User: The target is galactose oxidase from Agaricomycetes, possibly just one domain of it.

Target sequence: MLHSSVETYKTEPFPSFGGTDGQYRYNDTWSFDLTTRKWSELTCIGFIPTPREGHAAALIDDVMYIFGGRGVDGRDLNDLAAFKLSNQRWYMFQKHGASSQRTLWTCYGFFR

Starting minibinder: SRLAIFIIIIEVLLENADNPEARELAERIAERLPDLLRRILRRARRARPRSREEREDRESIIRSAEYYLRLYEERRRRRQ

Predicted structure:
């Protein structure tokens, strides 16, 4: 079970996604239990990201975010995927580019 | 670097704001945005870059986080 680097901010239980064993790239999702110190594979639904390695990962609250990496065809990926632990569902979004700063301003007003 | 993913998360979710799922996730983060940006700043300022590329990434992350934190605080004060 080889996974790309997963960044966590404490000793909390956390999920992990994908990675490589040097031969294959995976798209499995696992959870590490800090009490038992054991990995368990999760059953997931939704838009599960394609097998990949070298992606960036972050856990914010109960949502794991995955960005980029390299797929089985060797191409760099530019999608953002989000995994909600609460319902074990994957979501996928595409990065579009250069207007992001204006979008953040719109979103700030959006939440008023 | 690993700190860049937080900026990317915010940007991608906001780019997809017409998607109800992206909007829901963005709303969850919005409550934490100032605290997240402050955490990013603390970690980036403590980072020990080992190359010119890493130094440039560190400075870019710091500039972006400071910029957005300033904008957030300005918008918040106007609402008061």
């Amino acid at each position: 079970m080889l996974h790309s680097s997963v960044e966590t901010y404490k000793t909390e239980p956390f999920p992990s996604f994908g990675g490589t064993d040097g031969q294959y790239r995976y798209n499995d999702t696992w959870s590490f239990d800090l009490t038992t110190r054991k990995w368990s594979e999760l059953t997931c639904i939704g838009f599960i990201p394609t097998p990949r390695e070298g992606h960036a990962a972050a856990l914010i609250d109960d949502v794991m975010y995955i960005f980029g990496g390299r797929g089985v065809d060797g191409r760099d990926l530019n999608d953002l995927a989000a995994f909600k632990l609460s319902n074990q569902r994957w979501y996928m979004f595409q990065k579009h580019g250069a207007s992001s700063q204006r979008t953040l301003w719109t979103c700030y007003g959006f939440f008023r | 670097s690993r700190l860049a993913i937080f900026i990317i998360i915010i940007e991608v979710l906001l780019e997809n704001a017409d998607n109800p799922e992206a909007r829901e996730l963005a709303e969850r983060i919005a409550e934490r945005l100032p605290d997240l940006l402050r955490r990013i700043l603390r970690r980036a300022r403590r980072a020990r870059p080992r190359s010119r590329e890493e130094r440039e990434d560190r400075e870019s992350i710091i500039r972006s986080a400071e910029y957005y934190l300033r904008l957030y605080e300005e918008r918040r004060r106007r609402r008061q």

Expert: All structures and binding effects discussed here are computed predictions rather than experimental results.

User: The first candidate is E15I/R32I. Binder Glu15 hydrogen-bonds to the target's His96 backbone, and Arg32 forms a salt bridge with target Asp61. Does this sacrifice predicted binding strength?

Expert: No, it is preserved, and the parent sequence stays. Ile15 rests against target Gly97 and Ile32 against Tyr9, so nonpolar contact may offset the lost polar bonds.

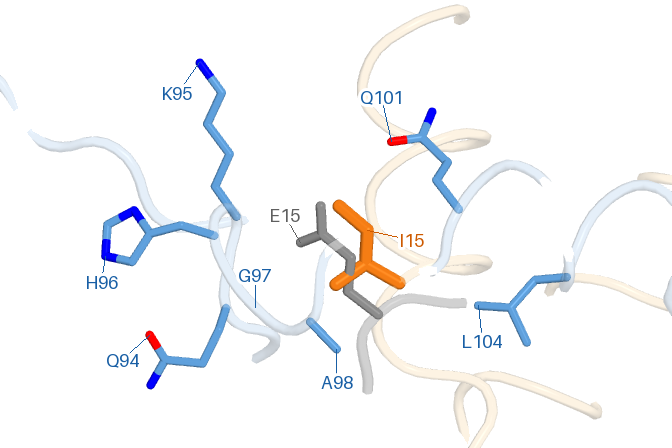
E15I near target His96 and Gly97, with the old side chain gray, the new one orange and target residues blue. Here and below, any dashes link polar atoms that lie close in one sampled model; the text goes by what most predictions agree on, which may be fewer bonds.

User: In A30G/Y72F/R75H, only Arg75 starts with a steady partner, target Arg112. Is predicted binding preserved, improved or reduced?

Expert: Preserved, so the parent stays. The binder shifts and none of the new residues holds a contact, suggesting that the Arg112 contact adds little.

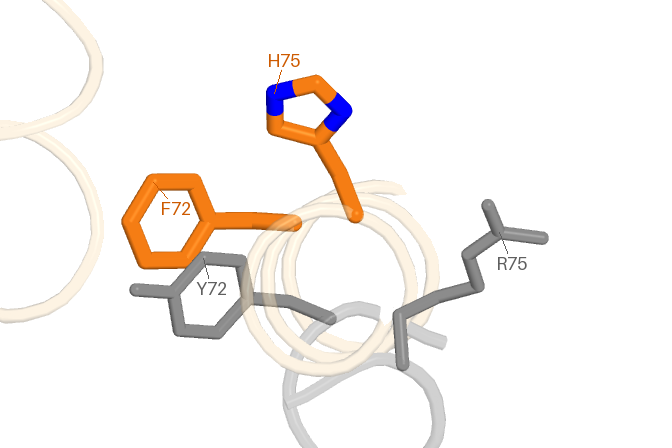
Y72F and R75H, with no target residue close enough to draw.

User: Ile5 lies against target Ala56, Ala57 and Ala58, and Ile8 against Phe67. Briefly: I5L/I8L and predicted binding?

Expert: It improves, making this the parent sequence. Both leucines keep those partners and Leu8 also reaches target Lys95, while binder Phe6 loses Ala58. Leucine branches farther from the backbone and favors helices, which may suit this largely nonpolar strand surface, but neither swap can be credited alone.

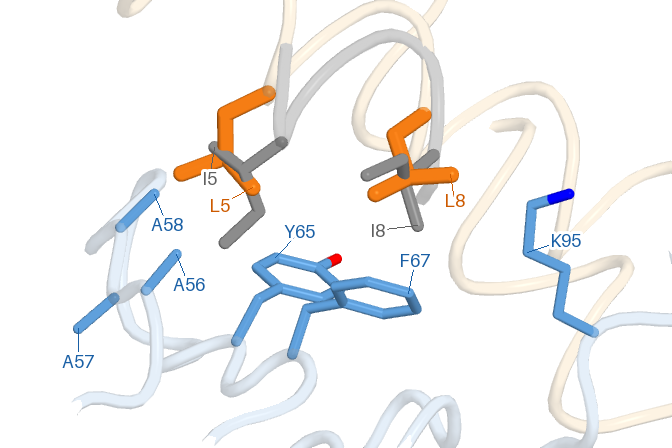
I5L and I8L beside target Ala56 to Ala58, Phe67 and Lys95.

User: Next is L25I/R28N/R63S. Leu25 touches target Val63, Tyr65 and Phe93, Arg28 pairs with target Asp62, and Arg63 has no steady partner. Plainly, do the models say it helps or harms?

Expert: It harms predicted binding and is dropped. Ile25 adds target Ala82 and Tyr91, but Asn28 merely touches Val63, giving up the salt bridge. As the binder shifts, its Leu13 loses target Leu80 and its Glu21 loses Lys84. The missing Asp62 pairing or disturbed packing could be responsible.

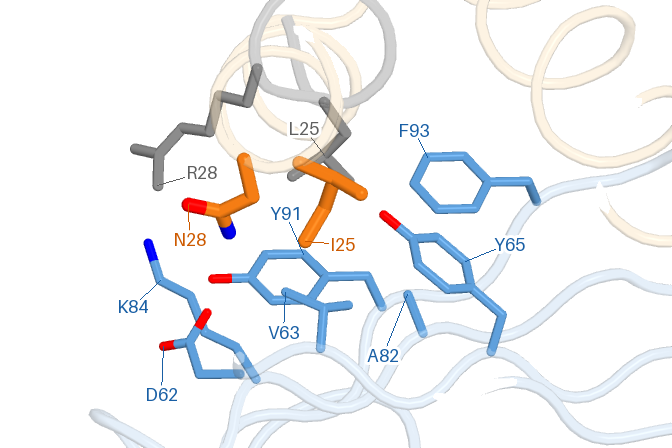
L25I and R28N among target Asp62, Val63, Tyr65 and Phe93.

User: For S64R/L71F/R75L, Ser64 grazes target Leu104, Leu71 touches Tyr108, and Arg75 is now free. Is this a poorer predicted binder than the parent?

Expert: No, an equivalent one, and it is not kept. In a shifted pose, Phe71 meets target Leu104 and Trp105, Leu75 takes over Tyr108, and Arg64 finds no partner. The added nonpolar contact brings no evident benefit.

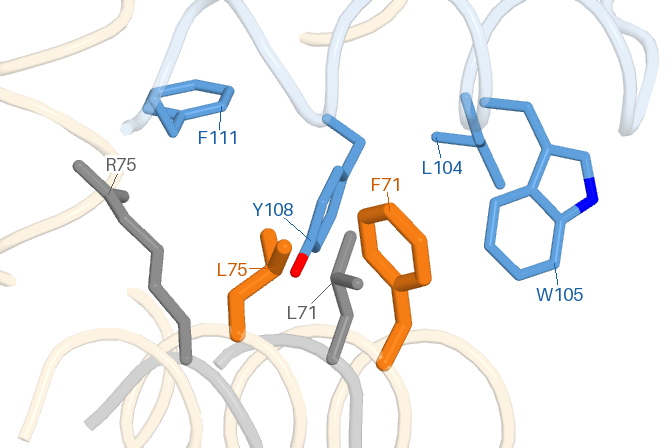
L71F and R75L near target Leu104, Trp105 and Tyr108.

User: Glu21 forms a salt bridge with target Lys84 and touches Tyr91, while Leu71 meets Tyr108. Does E21D/L71F cost predicted strength?

Expert: No, strength holds, and the parent stays. The binder shifts, the shorter Asp21 keeps only Tyr91, and Phe71 has no steady contact. This salt bridge seems dispensable, perhaps because binder Glu24 can also pair with Lys84.

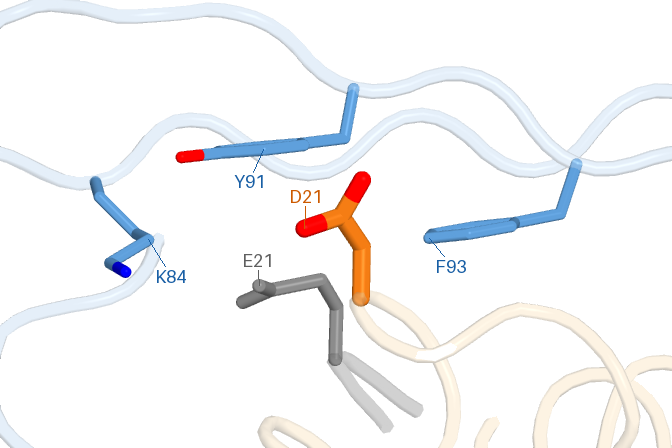
E21D beside target Lys84, Tyr91 and Phe93.

User: In P34I/R39E/L71F, only Leu71 starts with a partner, target Tyr108. Is modelled binding preserved, improved or reduced?

Expert: Preserved, with no change of parent. The pose moves and all the new side chains lack steady contacts, which may explain why even a charge reversal passes unnoticed.

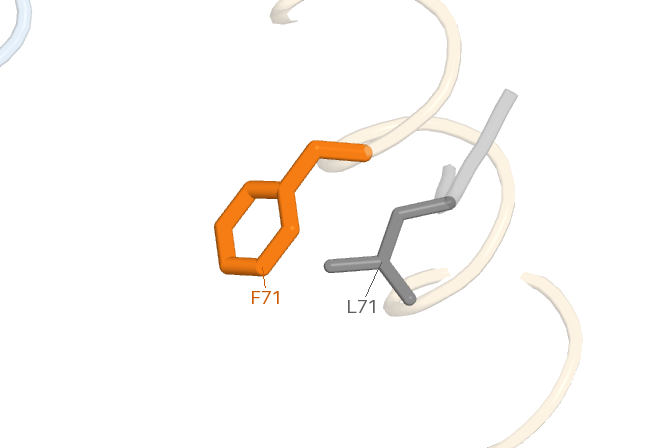
L71F, with no target residue within drawing range.

User: Neither Glu59 nor Arg63 in the third helix steadily touches the target. Briefly: E59H/R63T and computed binding?

Expert: No real effect, so the parent stays. Despite a shift in pose, His59 and Thr63 also make no lasting contact, so these charges probably matter little.

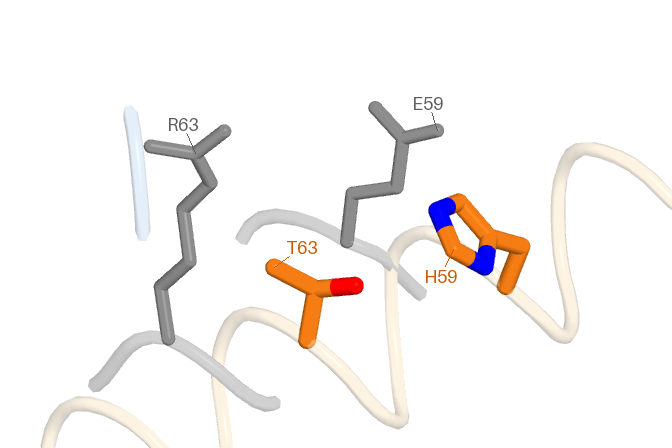
E59H and R63T, with no target residue near enough to show.

User: Arg2 is free, and Glu21 contacts target Lys84 and Tyr91. Is R2K/E21N predicted to help or harm?

Expert: Neither, really, and it is set aside. Lys2 remains free, and neutral Asn21 keeps Tyr91 without the salt bridge. Again, position 21 appears not to need Lys84.

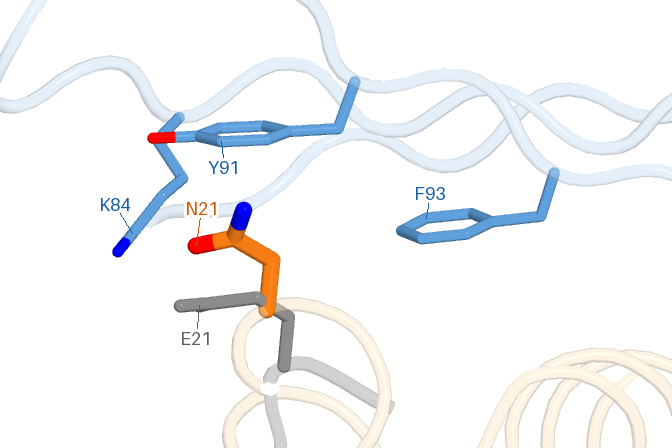
E21N next to target Lys84, Tyr91 and Phe93.

User: Leu8 touches target Phe67 and Lys95, Ser64 brushes Leu104, and binder Tyr67 lies against Trp105 and Tyr108. Is L8I/S64A/Y67W a poorer binder in the models?

Expert: No, it is predicted to be equivalent, and the parent stays. The binder shifts, Ile8 retains only Phe67, and Ala64 and Trp67 have no steady partners. That argues against Leu8's reach to Lys95 being essential.

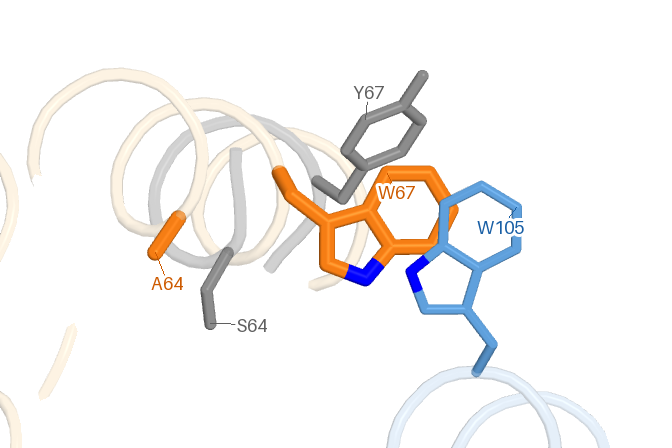
S64A and Y67W near target Trp105.

User: Glu59 has no partner, and Tyr68 rests on target Phe111. Does E59Q/Y68W sacrifice predicted strength?

Expert: No, it is about the same, and the swaps are not kept. Gln59 stays free and Trp68 only skims target Trp105, so the larger ring seems to find no snug site.

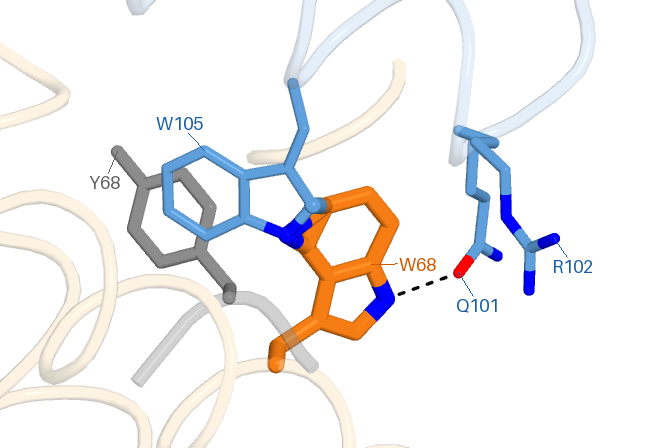
Y68W near target Gln101, Arg102 and Trp105.

User: Now E21D/L36I. Glu21 contacts target Lys84 and Tyr91, and Leu36 has no steady partner. Is predicted binding preserved, improved or reduced?

Expert: Improved, and this becomes the parent. Asp21 keeps Tyr91 alone. In a shifted pose, Ile36 meets target Ile60, and binder Ile7 and Tyr68 reach Trp105. Since E21D brought no gain alongside L71F, the added nonpolar packing is a plausible cause, though L36I is not tested alone.

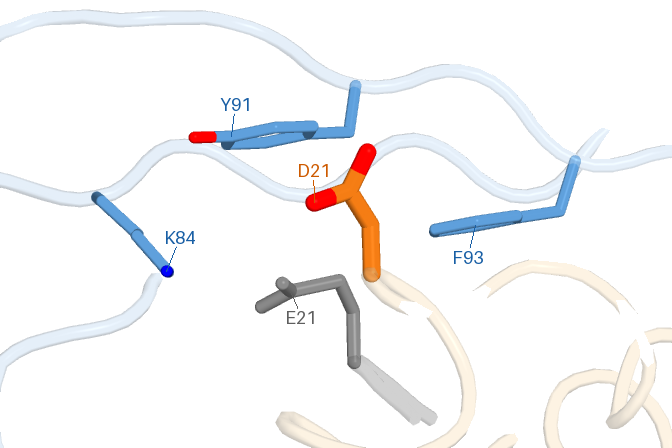
E21D with target Lys84, Tyr91 and Phe93.

User: Asp21 touches target Tyr91, and Ala22 sits against Phe93. Briefly: D21F/A22D and predicted binding?

Expert: It is severely impaired, and the parent stays. The binder adopts a different pose, with Phe21 unpartnered and Asp22 forming a salt bridge to target Arg112. A charge replacing a small methyl group against Phe93 is probably unwelcome, although the bulky Phe21 may share the blame.

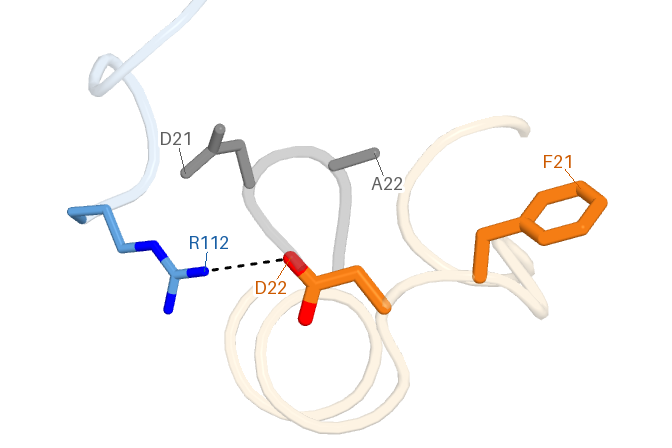
D21F and A22D, with target Arg112.

User: Glu11 touches target Gln101, and binder Tyr67 is currently free. Is E11D/Y67F expected to help or harm?

Expert: Neither in the predictions, so it is not kept. Asp11 retains Gln101 and hydrogen-bonds to target Ser99 and Trp105, while binder Phe67 meets Arg102. Binder Ile36 loses Ile60, however, so gains and losses may cancel.

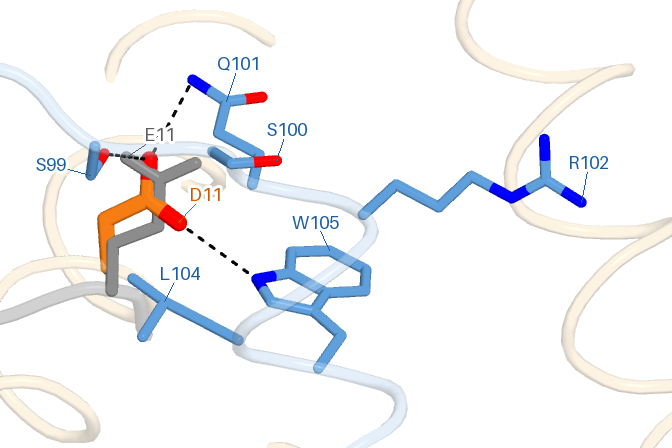
E11D near target Ser99, Gln101 and Trp105.

User: Leu14 touches target Tyr108, Glu24 pairs with Lys84, and Leu71 now meets Phe111. Is L14Q/E24D/L71F a poorer predicted binder than the parent?

Expert: No, a better one, and it becomes the parent. The pose shifts, Gln14 lies against target Phe110 and Phe111, Asp24 keeps the salt bridge, and Phe71 is free. Binder Val12 also gains target Phe93. Glutamine may suit the partly exposed rings, but no swap is isolated. L71F's earlier appearances without a gain point tentatively to the other two.

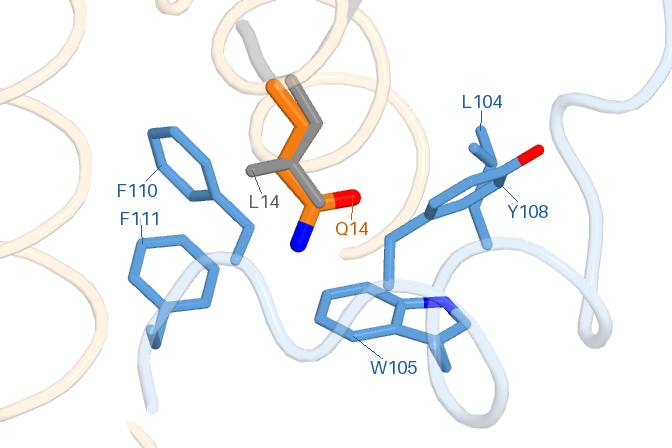
L14Q near target Tyr108, Phe110 and Phe111.

User: Glu15 hydrogen-bonds to the backbone of target His96 and Gly97, Asp21 touches Tyr91, and Tyr67 is free. Does E15R/D21A/Y67W sacrifice predicted strength?

Expert: Yes, so the parent stays. Arg15 still touches His96 but bonds to the target backbone at Lys95 and Ser99 instead. Ala21 keeps Tyr91, and Trp67 is free. As the binder shifts, its Leu8 loses target Lys95 and its Val12 loses Phe93. Isoleucine was tolerated at 15, so arginine's length or charge near Lys95 is a likelier problem than losing glutamate, though the other swaps may contribute.

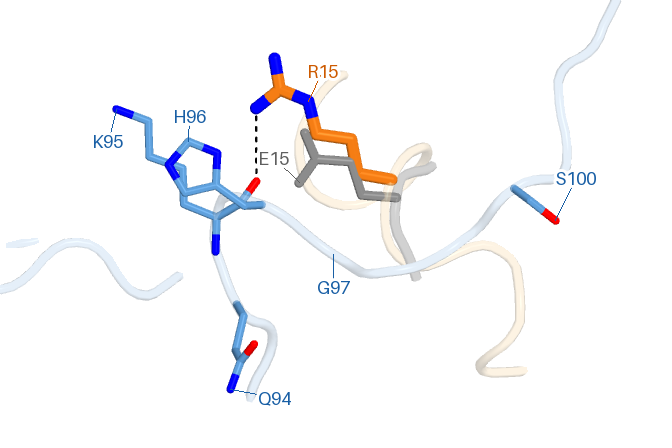
E15R beside target Lys95, His96 and Gly97.

User: Which design is best overall?

Expert: The one carrying I5L/I8L/L14Q/E21D/E24D/L36I/L71F. It is predicted to bind far better than the start, with a confidently modelled interface.

Final sequence: SRLALFILIIEVLQENADNPDARDLAERIAERLPDILRRILRRARRARPRSREEREDRESIIRSAEYYLRFYEERRRRRQ

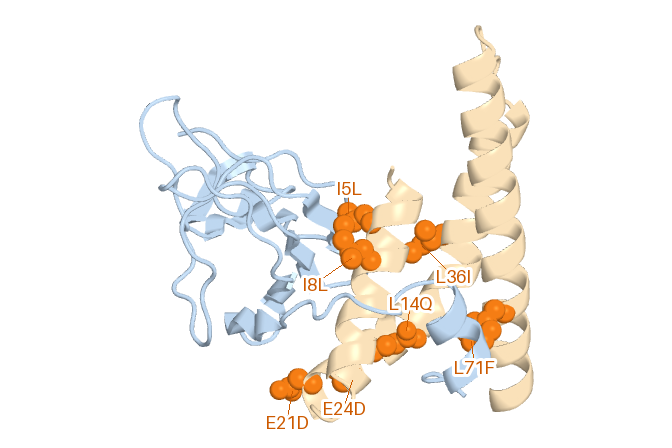
The final complex, with the target pale blue, the binder pale orange and the changed side chains as orange spheres.

User: What does this target want from a binder?

Expert: The predictions favor nonpolar side chains covering its strands. In the first helix, binder Leu5, Leu8, Ile9, Val12 and Leu13 cover target Ala56, Ala57, Tyr65, Phe67, Leu80 and Phe93. In the second, a small Ala22 and Leu25 meet Phe93, while Ile29 and Ile36 meet Ile60. Binder Ile10, Gln14 and Ala26 lie against the target's Phe110–Phe111 loop, though contacts near that end vary between models.

Around this core, the favored design has Arg28 and Arg32 pairing with target Asp62 and Asp61, Asp24 with Lys84, and Glu15 and Asn16 bonding to the backbone from Gln94 to Gly97. The polar bonds at 15 and 32 appear replaceable, position 21 tolerates Glu, Asp or Asn, and much of the third helix accepts substitutions.

The predictions disfavor bulk at 21 together with charge at 22, Ile25 together with loss of Arg28, and Arg15 together with Ala21 and Trp67. Each warning applies to the combination, since none of those swaps is tested alone.